A phenylalanine on a strand, with a leucine nearby, offers a greasy patch on this target, the protein component of bacterial ribonuclease P. The binder is a nanobody, numbered sequentially along its chain rather than by an antibody scheme. All structures and outcomes here come from a prediction model, so real binding may differ.

Target sequence: MLSRRYRLKKTDNVGRILKQGKKLESRHLIIRFFKNSQTHHRFGVIVSSKIHAKATDRNRLRRQIYEATRINYERFPSRDYFDIIILGKKSSTRASYSDLETSLISMTPDRQ

Starting nanobody: EVQLVESGGGLVQAGGSLRLSCVASGITLGNSGLAWYRQPPGNERDWVATIGSRRIKYADSVKGRFTVSRDNAKNTLYLQMNSLEPEDTATYYCWDWYYLIWGQGTLVTVSS

A model of the two together, with the target as the first chain:
Amino acid sequence: MLSRRYRLKKTDNVGRILKQGKKLESRHLIIRFFKNSQTHHRFGVIVSSKIHAKATDRNRLRRQIYEATRINYERFPSRDYFDIIILGKKSSTRASYSDLETSLISMTPDRQ
Amino acid sequence: EVQLVESGGGLVQAGGSLRLSCVASGITLGNSGLAWYRQPPGNERDWVATIGSRRIKYADSVKGRFTVSRDNAKNTLYLQMNSLEPEDTATYYCWDWYYLIWGQGTLVTVSS
């Protein structure tokens, strides 16, 4: 599980990131992001009720995305740090963990 | 002024080829963190290919048909697109992870 210091807090300007942040898109996921002034990346995950009606399904998907992010943290840029919101697309509801991980990695500069 | 400018788009019949260019000005393109994305009509931008730290990676839908290359002397990133299909119709964009900038896009239309 991604630790609390690597997660965006409710006091962070999530709305600004969503409206004005840079955007990259993949098959199952979207990221919106800004440079931050921290010494590390910080992440938030949004799975809309429009995508999954059941809260248990949304929470499972959120946990999978956070886990994929934790495992692949070092693939994100190392020159600058970012506040990053990861959004589930409609197709993410049928994606395996491996598909979600591939989707996330495709939006990073360090693809191996 | 810092810019990425794509060119080389146009109308081509299915089975044909096009070569796209992305010329950088005001910056020097790095060795990695460069990518091609495309936006099909009515859809979001989707990943095509990335120059990573060790090798170039491709989306499954374009593997074997598309090739990324670069010319450092011309500060230019290329996308060679062969065996084009109508599904490849999109506006193609280049992206630089270090400067966080997009190009303006170049339209590719593949007719059946």

In this first baseline, the nanobody's CDR3 loop covers the target's Leu24 and Phe33, while CDR2 lies by the target's C-terminal tail, Thr108 to Gln112.

What does K57T/W95V do? It is expected to reduce affinity, and no reliable pose emerges. The binder's Lys57 in CDR2 only grazes the target's Gln112, but Trp95 in CDR3 rests on Leu24 and Phe33. Valine may be too small to cover that patch, though either mutation could be responsible.

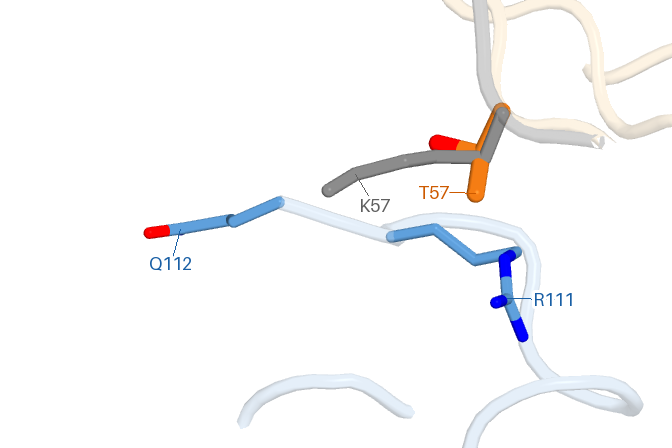
K57T overlaid on the earlier pose near Arg111 and Gln112, with the old side chain gray, the new one orange and target residues blue. The close-ups each come from a single predicted structure, whose polar contacts are dashed; the description keeps to bonds found in a majority of the models.

How does S53R/K57E fare? It scores about level, and the baseline stays. The nanobody docks differently: Arg53 in CDR2 trades serine's hydrogen bond to the target's Asp110 for bonds to Thr108 and the backbone of Ile105 and Pro109, while Glu57 moves against the target's Ser26 and Arg27. Repulsion between Arg53 and the target's Arg75 may offset the new bonds.

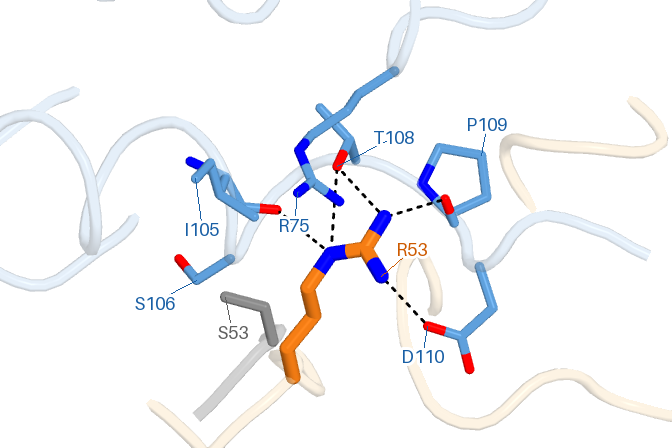
S53R among Arg75, Ile105, Thr108, Pro109 and Asp110, with the old binder overlaid on the new pose.

What about G33D in CDR1? This candidate is inferior by the score and has no dependable pose. The binder's Gly33 just brushes the target's Pro109. A carboxylate is plausibly a poor neighbor for that nonpolar ring and the acidic Asp110 beyond it.

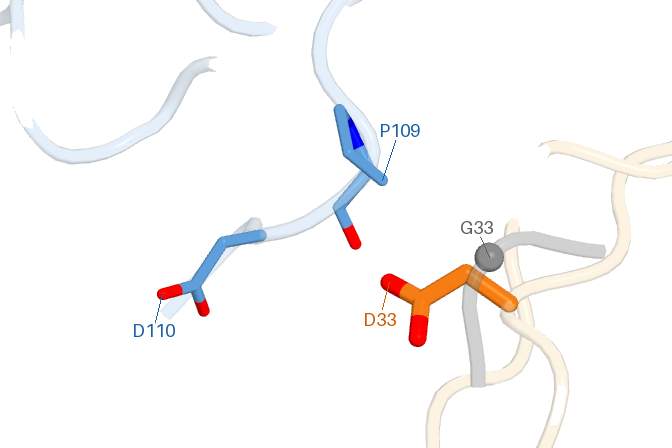
G33D overlaid on the earlier pose beside Pro109 and Asp110.

What comes of R55N/W95T? Predicted affinity falls, and docking becomes uncertain. The binder's Arg55 in CDR2 hardly reaches the target's Gln112, whereas small, polar threonine removes the ring covering Leu24 and Phe33. That loss is the likelier cause, but it is not tested separately.

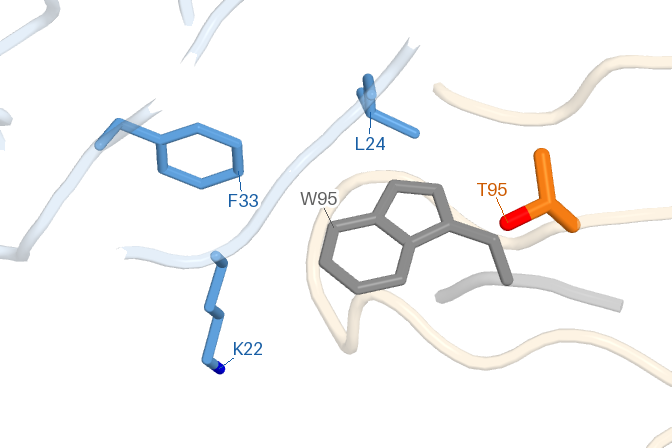
W95T near Lys22, Leu24 and Phe33.

And R55W? It is inferior by the score, with no convincing pose. Arg55's faint contact with the target's Gln112 does little to explain this. A bulky aromatic ring may simply fit badly beside the polar tail.

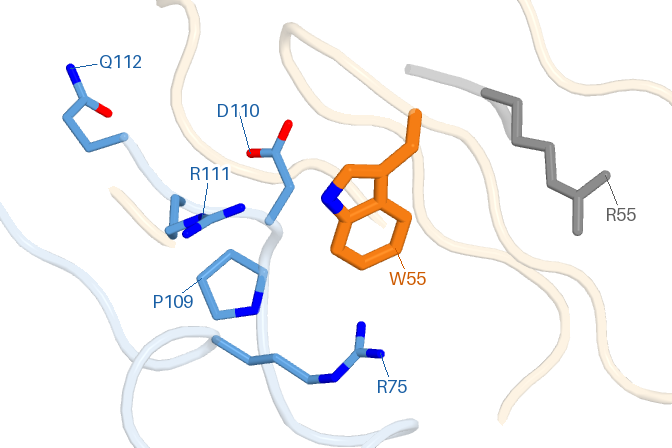
R55W near Arg75, Asp110, Arg111 and Gln112.

What happens with G52N/K57R? The pair is expected to enhance affinity greatly and becomes the baseline. Both CDR2 positions previously only skimmed the target. Now Asn52 hydrogen-bonds to the backbone of the target's Pro109 and Asp110, and Arg57 lies against Ile105 and forms a salt bridge with Asp110. Together they appear to pin down the tail, although the binder's Trp97 loses contact with the target's Ile31.

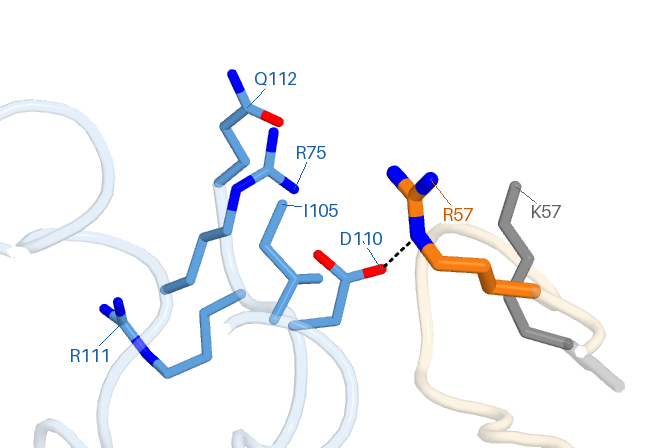
K57R with Arg75, Ile105, Asp110 and Gln112.

Where does R54D/W97Q lead? It leads to a large drop in predicted affinity and no reliable pose. The binder's Arg54 in CDR2 is peripheral, but Trp97 in CDR3 nestles among the target's Leu24, Phe33, Pro77, Met107, Thr108 and Pro109. Glutamine probably cannot fill this largely nonpolar hollow, though Asp54 may contribute.

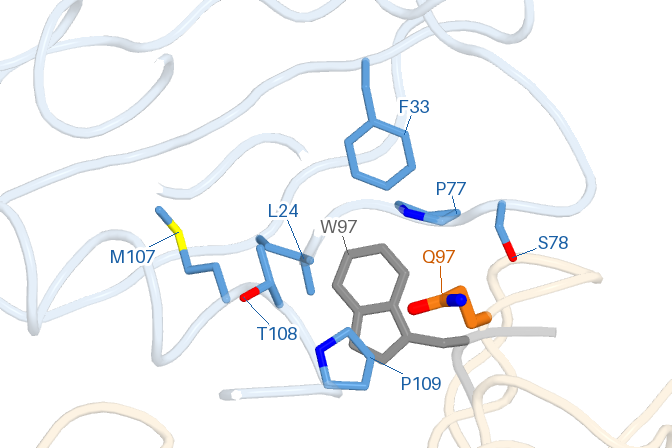
W97Q among Leu24, Phe33, Pro77, Met107 and Pro109.

How does N52L/Y98D compare? It is far inferior by the score, and its placement is unresolved. Leucine cannot make Asn52's side-chain hydrogen bonds to the target's tail. Aspartate removes the CDR3 ring of Tyr98, which leans on and hydrogen-bonds to the target's Arg79. An opposite charge for Arg79 does not rescue the pair.

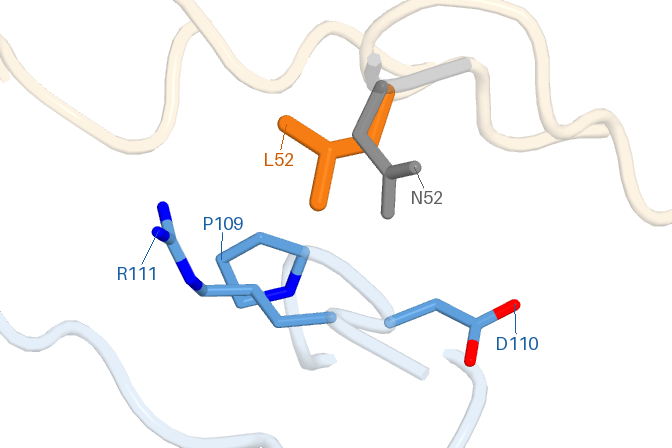
N52L beside Pro109, Asp110 and Arg111.

What is the effect of R55L/L100V? Affinity is expected to fall sharply, with no settled pose. In this baseline, Arg55 hydrogen-bonds to the target's Gln112, and Leu100 in CDR3 touches the target's Phe82 while bonding through its backbone to Lys22. Shorter valine may not reach Phe82, and Leu55 puts a greasy group in polar surroundings.

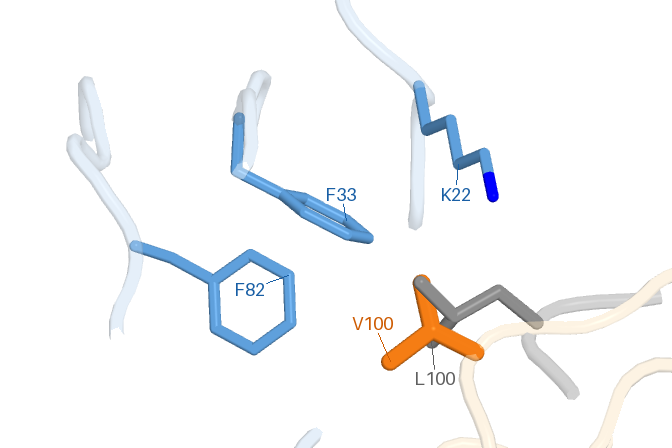
L100V near Lys22, Phe33 and Phe82.

And R55N/W97M? This candidate is much inferior by the score and lacks a trustworthy pose. Arg55 and Trp97 are both replaced, so blame is uncertain. Methionine is hydrophobic, but its flexible chain is probably a poor substitute for the broad ring between the target's Phe33 and Pro109.

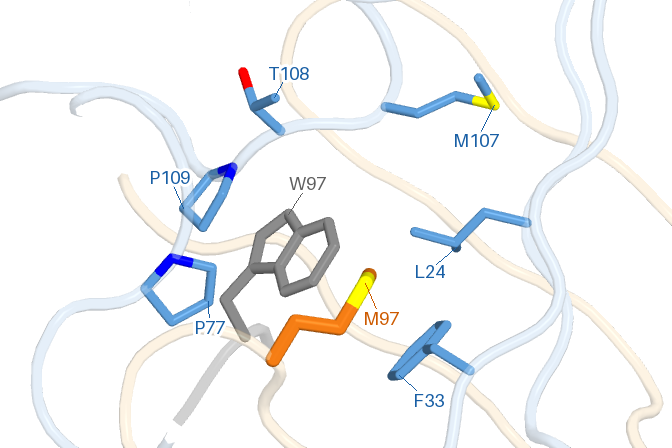
W97M among Leu24, Phe33, Pro77, Met107 and Pro109.

What does R54G/W97Y bring? It brings a steep loss of predicted affinity, again without a firm pose. Arg54 has only a glancing contact with the target's Gln112, which points toward position 97. Tyrosine is aromatic but smaller than tryptophan and carries a polar hydroxyl. Glycine could also loosen CDR2.

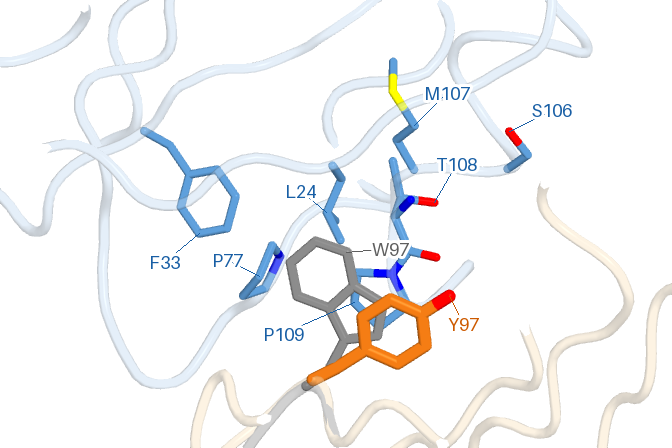
W97Y overlaid on the earlier pose among Leu24, Phe33, Pro77 and Pro109.

How does S32T/R55N turn out? It is superior by the score and is carried forward. In CDR1, Ser32 only brushes the target's Pro109, whereas Thr32 makes a backbone hydrogen bond to Gln112. Asn55 gives up arginine's bond to Gln112 but also removes a positive charge near the target's Arg75, which may help. The binder's Asn52 switches one backbone partner from Asp110 to Arg111. Neither mutation can take sole credit, but Asn55 is evidently tolerated, pointing to its partners in the earlier losses.

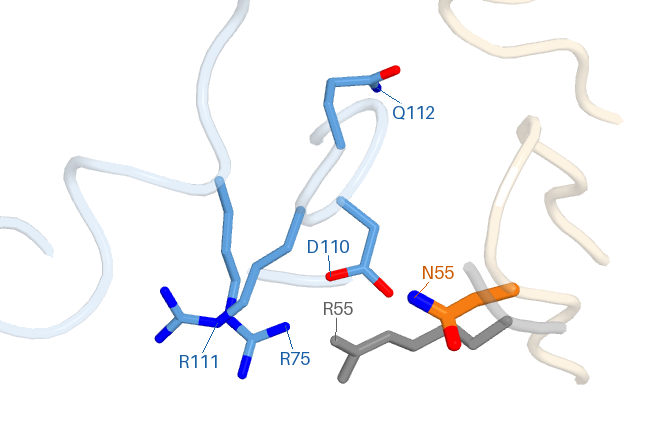
R55N near Arg75, Asp110, Arg111 and Gln112.

What follows from T50D/Y98G? The pair is expected to reduce affinity greatly, and no clear pose is found. The binder's Thr50 in CDR2 sits at the edge of the target's Ser106, Thr108 and Pro109, where a charge may be costly to bury. Glycine also strips away Tyr98's packing on the target's Arg79.

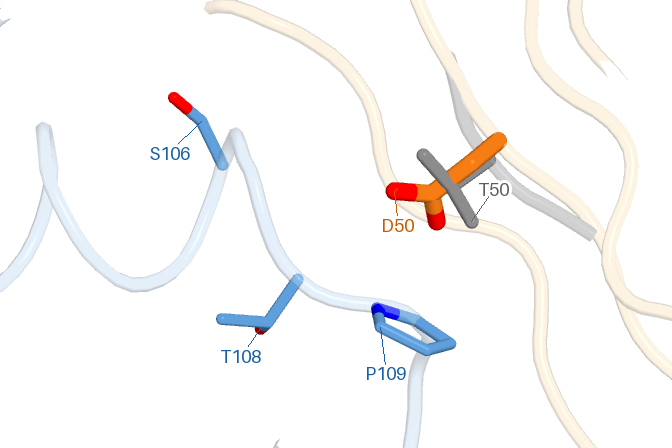
T50D beside Ser106, Thr108 and Pro109.

What does G33P do? It is expected to enhance affinity and joins the baseline. Where glycine scarcely meets the target, the binder's Pro33 rests against Pro109 and Gln112, although Tyr98 loses a hydrogen bond to the target's Arg79. Unlike aspartate, proline supplies a compact nonpolar surface, and it may also stiffen CDR1.

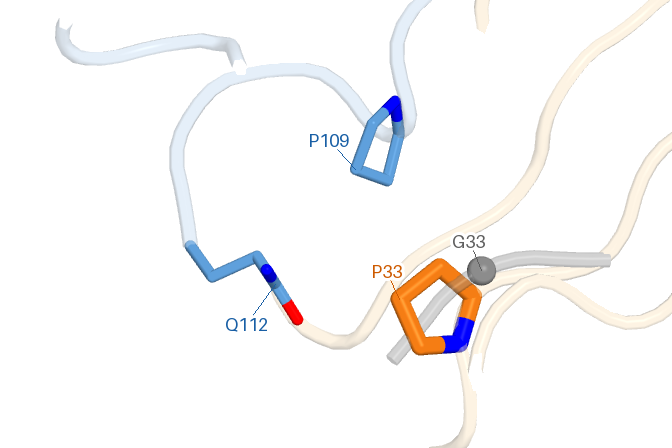
G33P with Pro109 and Gln112.

How about R57I/Y98N? It is far inferior by the score, with no dependable pose. The binder's Arg57 pairs with the target's Asp110 and hydrogen-bonds to the Ile105 backbone, neither of which an isoleucine side chain can do. Asparagine also removes the ring lying on the target's Arg79.

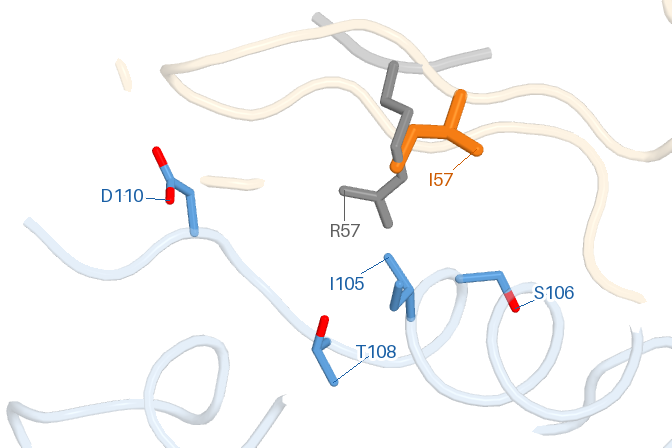
R57I near Ile105, Ser106, Thr108 and Asp110.

And R57I by itself? It too is expected to reduce affinity greatly. Ile57 keeps no stable contact with the target, and the pose shifts. The binder's Glu44 loses its salt bridge to the target's Lys89, while Asn52 and Arg54 lose bonds to the backbone of Arg111 and Gln112, respectively. Arg57 thus appears to anchor the wider interface, despite sitting near the target's positive Arg75.

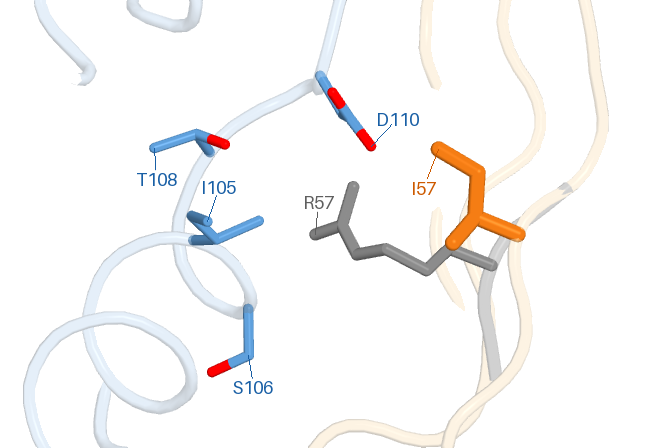
The single mutation R57I near Ile105, Ser106, Thr108 and Asp110.

What comes of R54Y/R57F? This candidate is greatly inferior by the score, and its docking is uncertain. By now the binder's Arg54 lies along the target's Gln112 and bonds to its backbone, so both mutations disturb contacts with the tail. Phenylalanine, like isoleucine, offers no charge for Asp110.

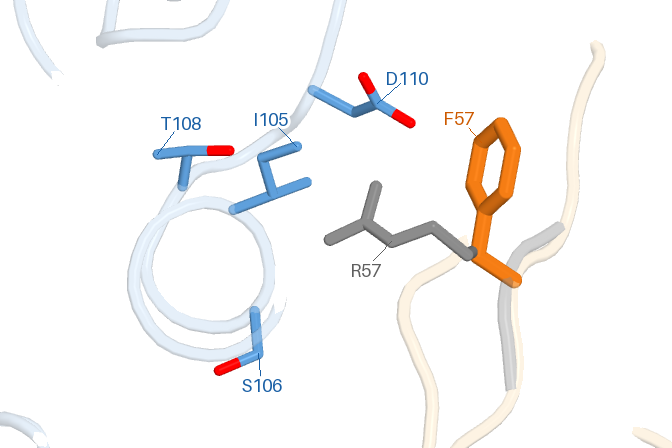
R57F overlaid on the earlier pose near Ile105, Ser106 and Asp110.

How does N55K compare? Predicted affinity is essentially unchanged, so the baseline keeps Asn55. Lysine turns a faint contact with the target's Asp110 into a salt bridge, but it brings positive charge near Arg75, and the binder's Glu44 loses its pairing with the target's Lys89. These effects may cancel.

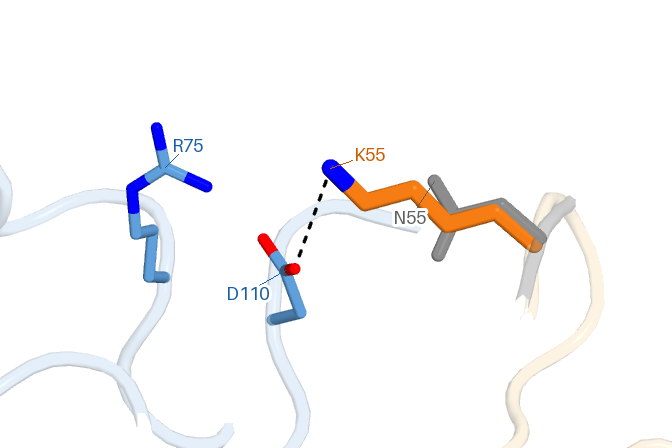
N55K with Arg75 and Asp110.

What happens with W95R/Y98L? Affinity is expected to drop sharply, and no reliable pose remains. Arginine replaces Trp95's ring with a charge over the target's greasy Leu24 and Phe33, while leucine removes Tyr98's aromatic face from Arg79. Either could account for the loss.

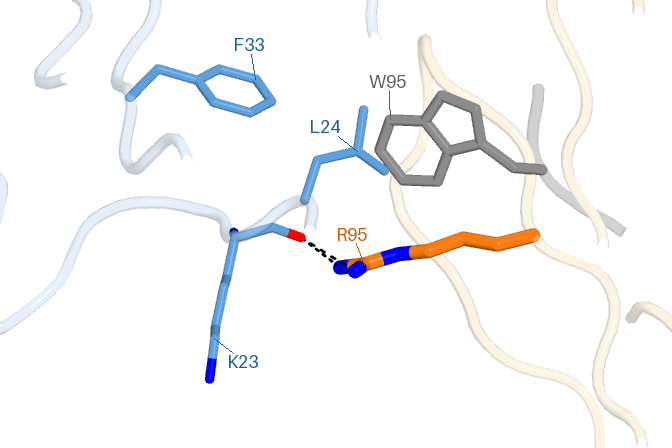
W95R near Lys23, Leu24 and Phe33.

The best design overall carries S32T/G33P/G52N/R55N/K57R. It is far superior to the start by the score, and its interface is modelled with confidence.

Final nanobody: EVQLVESGGGLVQAGGSLRLSCVASGITLGNTPLAWYRQPPGNERDWVATINSRNIRYADSVKGRFTVSRDNAKNTLYLQMNSLEPEDTATYYCWDWYYLIWGQGTLVTVSS

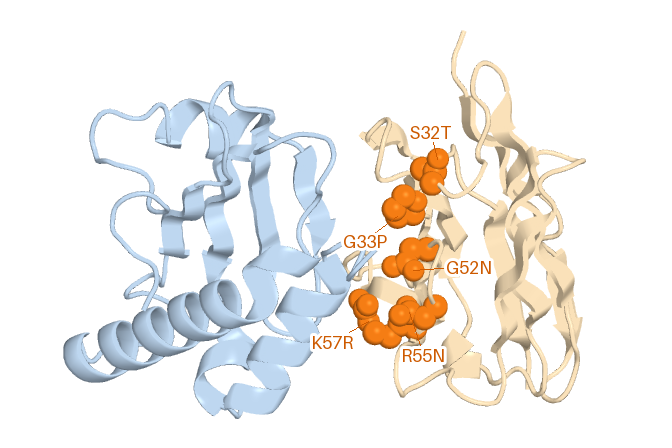
The final complex, with the target pale blue, the binder pale orange and side chains that differ from the start as orange spheres.

What does this target want from a binder? The predictions favor large hydrophobic side chains over its Leu24, Phe33 and Phe82. The binder's Trp95, Trp97 and Leu100 provide them, with framework Tyr37 and Trp102 helping on Leu24, and Tyr98 lies on the target's Arg79. Every candidate that alters these CDR3 residues fares worse, although each carries a second mutation.

At the target's tail, the predictions favor arginine at binder position 57 to pair with Asp110, a hydrogen-bonding asparagine at 52 to hold the backbone, and proline at 33 against Pro109. Arg57 and Pro33 have the clearest support, from single mutations. Position 55 accepts polar asparagine or lysine, though a new salt bridge there brings no net gain. The changes to avoid are a negative charge at 33, a bulky ring at 55, a hydrophobic replacement for Arg57 and, less certainly, smaller or charged substitutes for the CDR3 rings.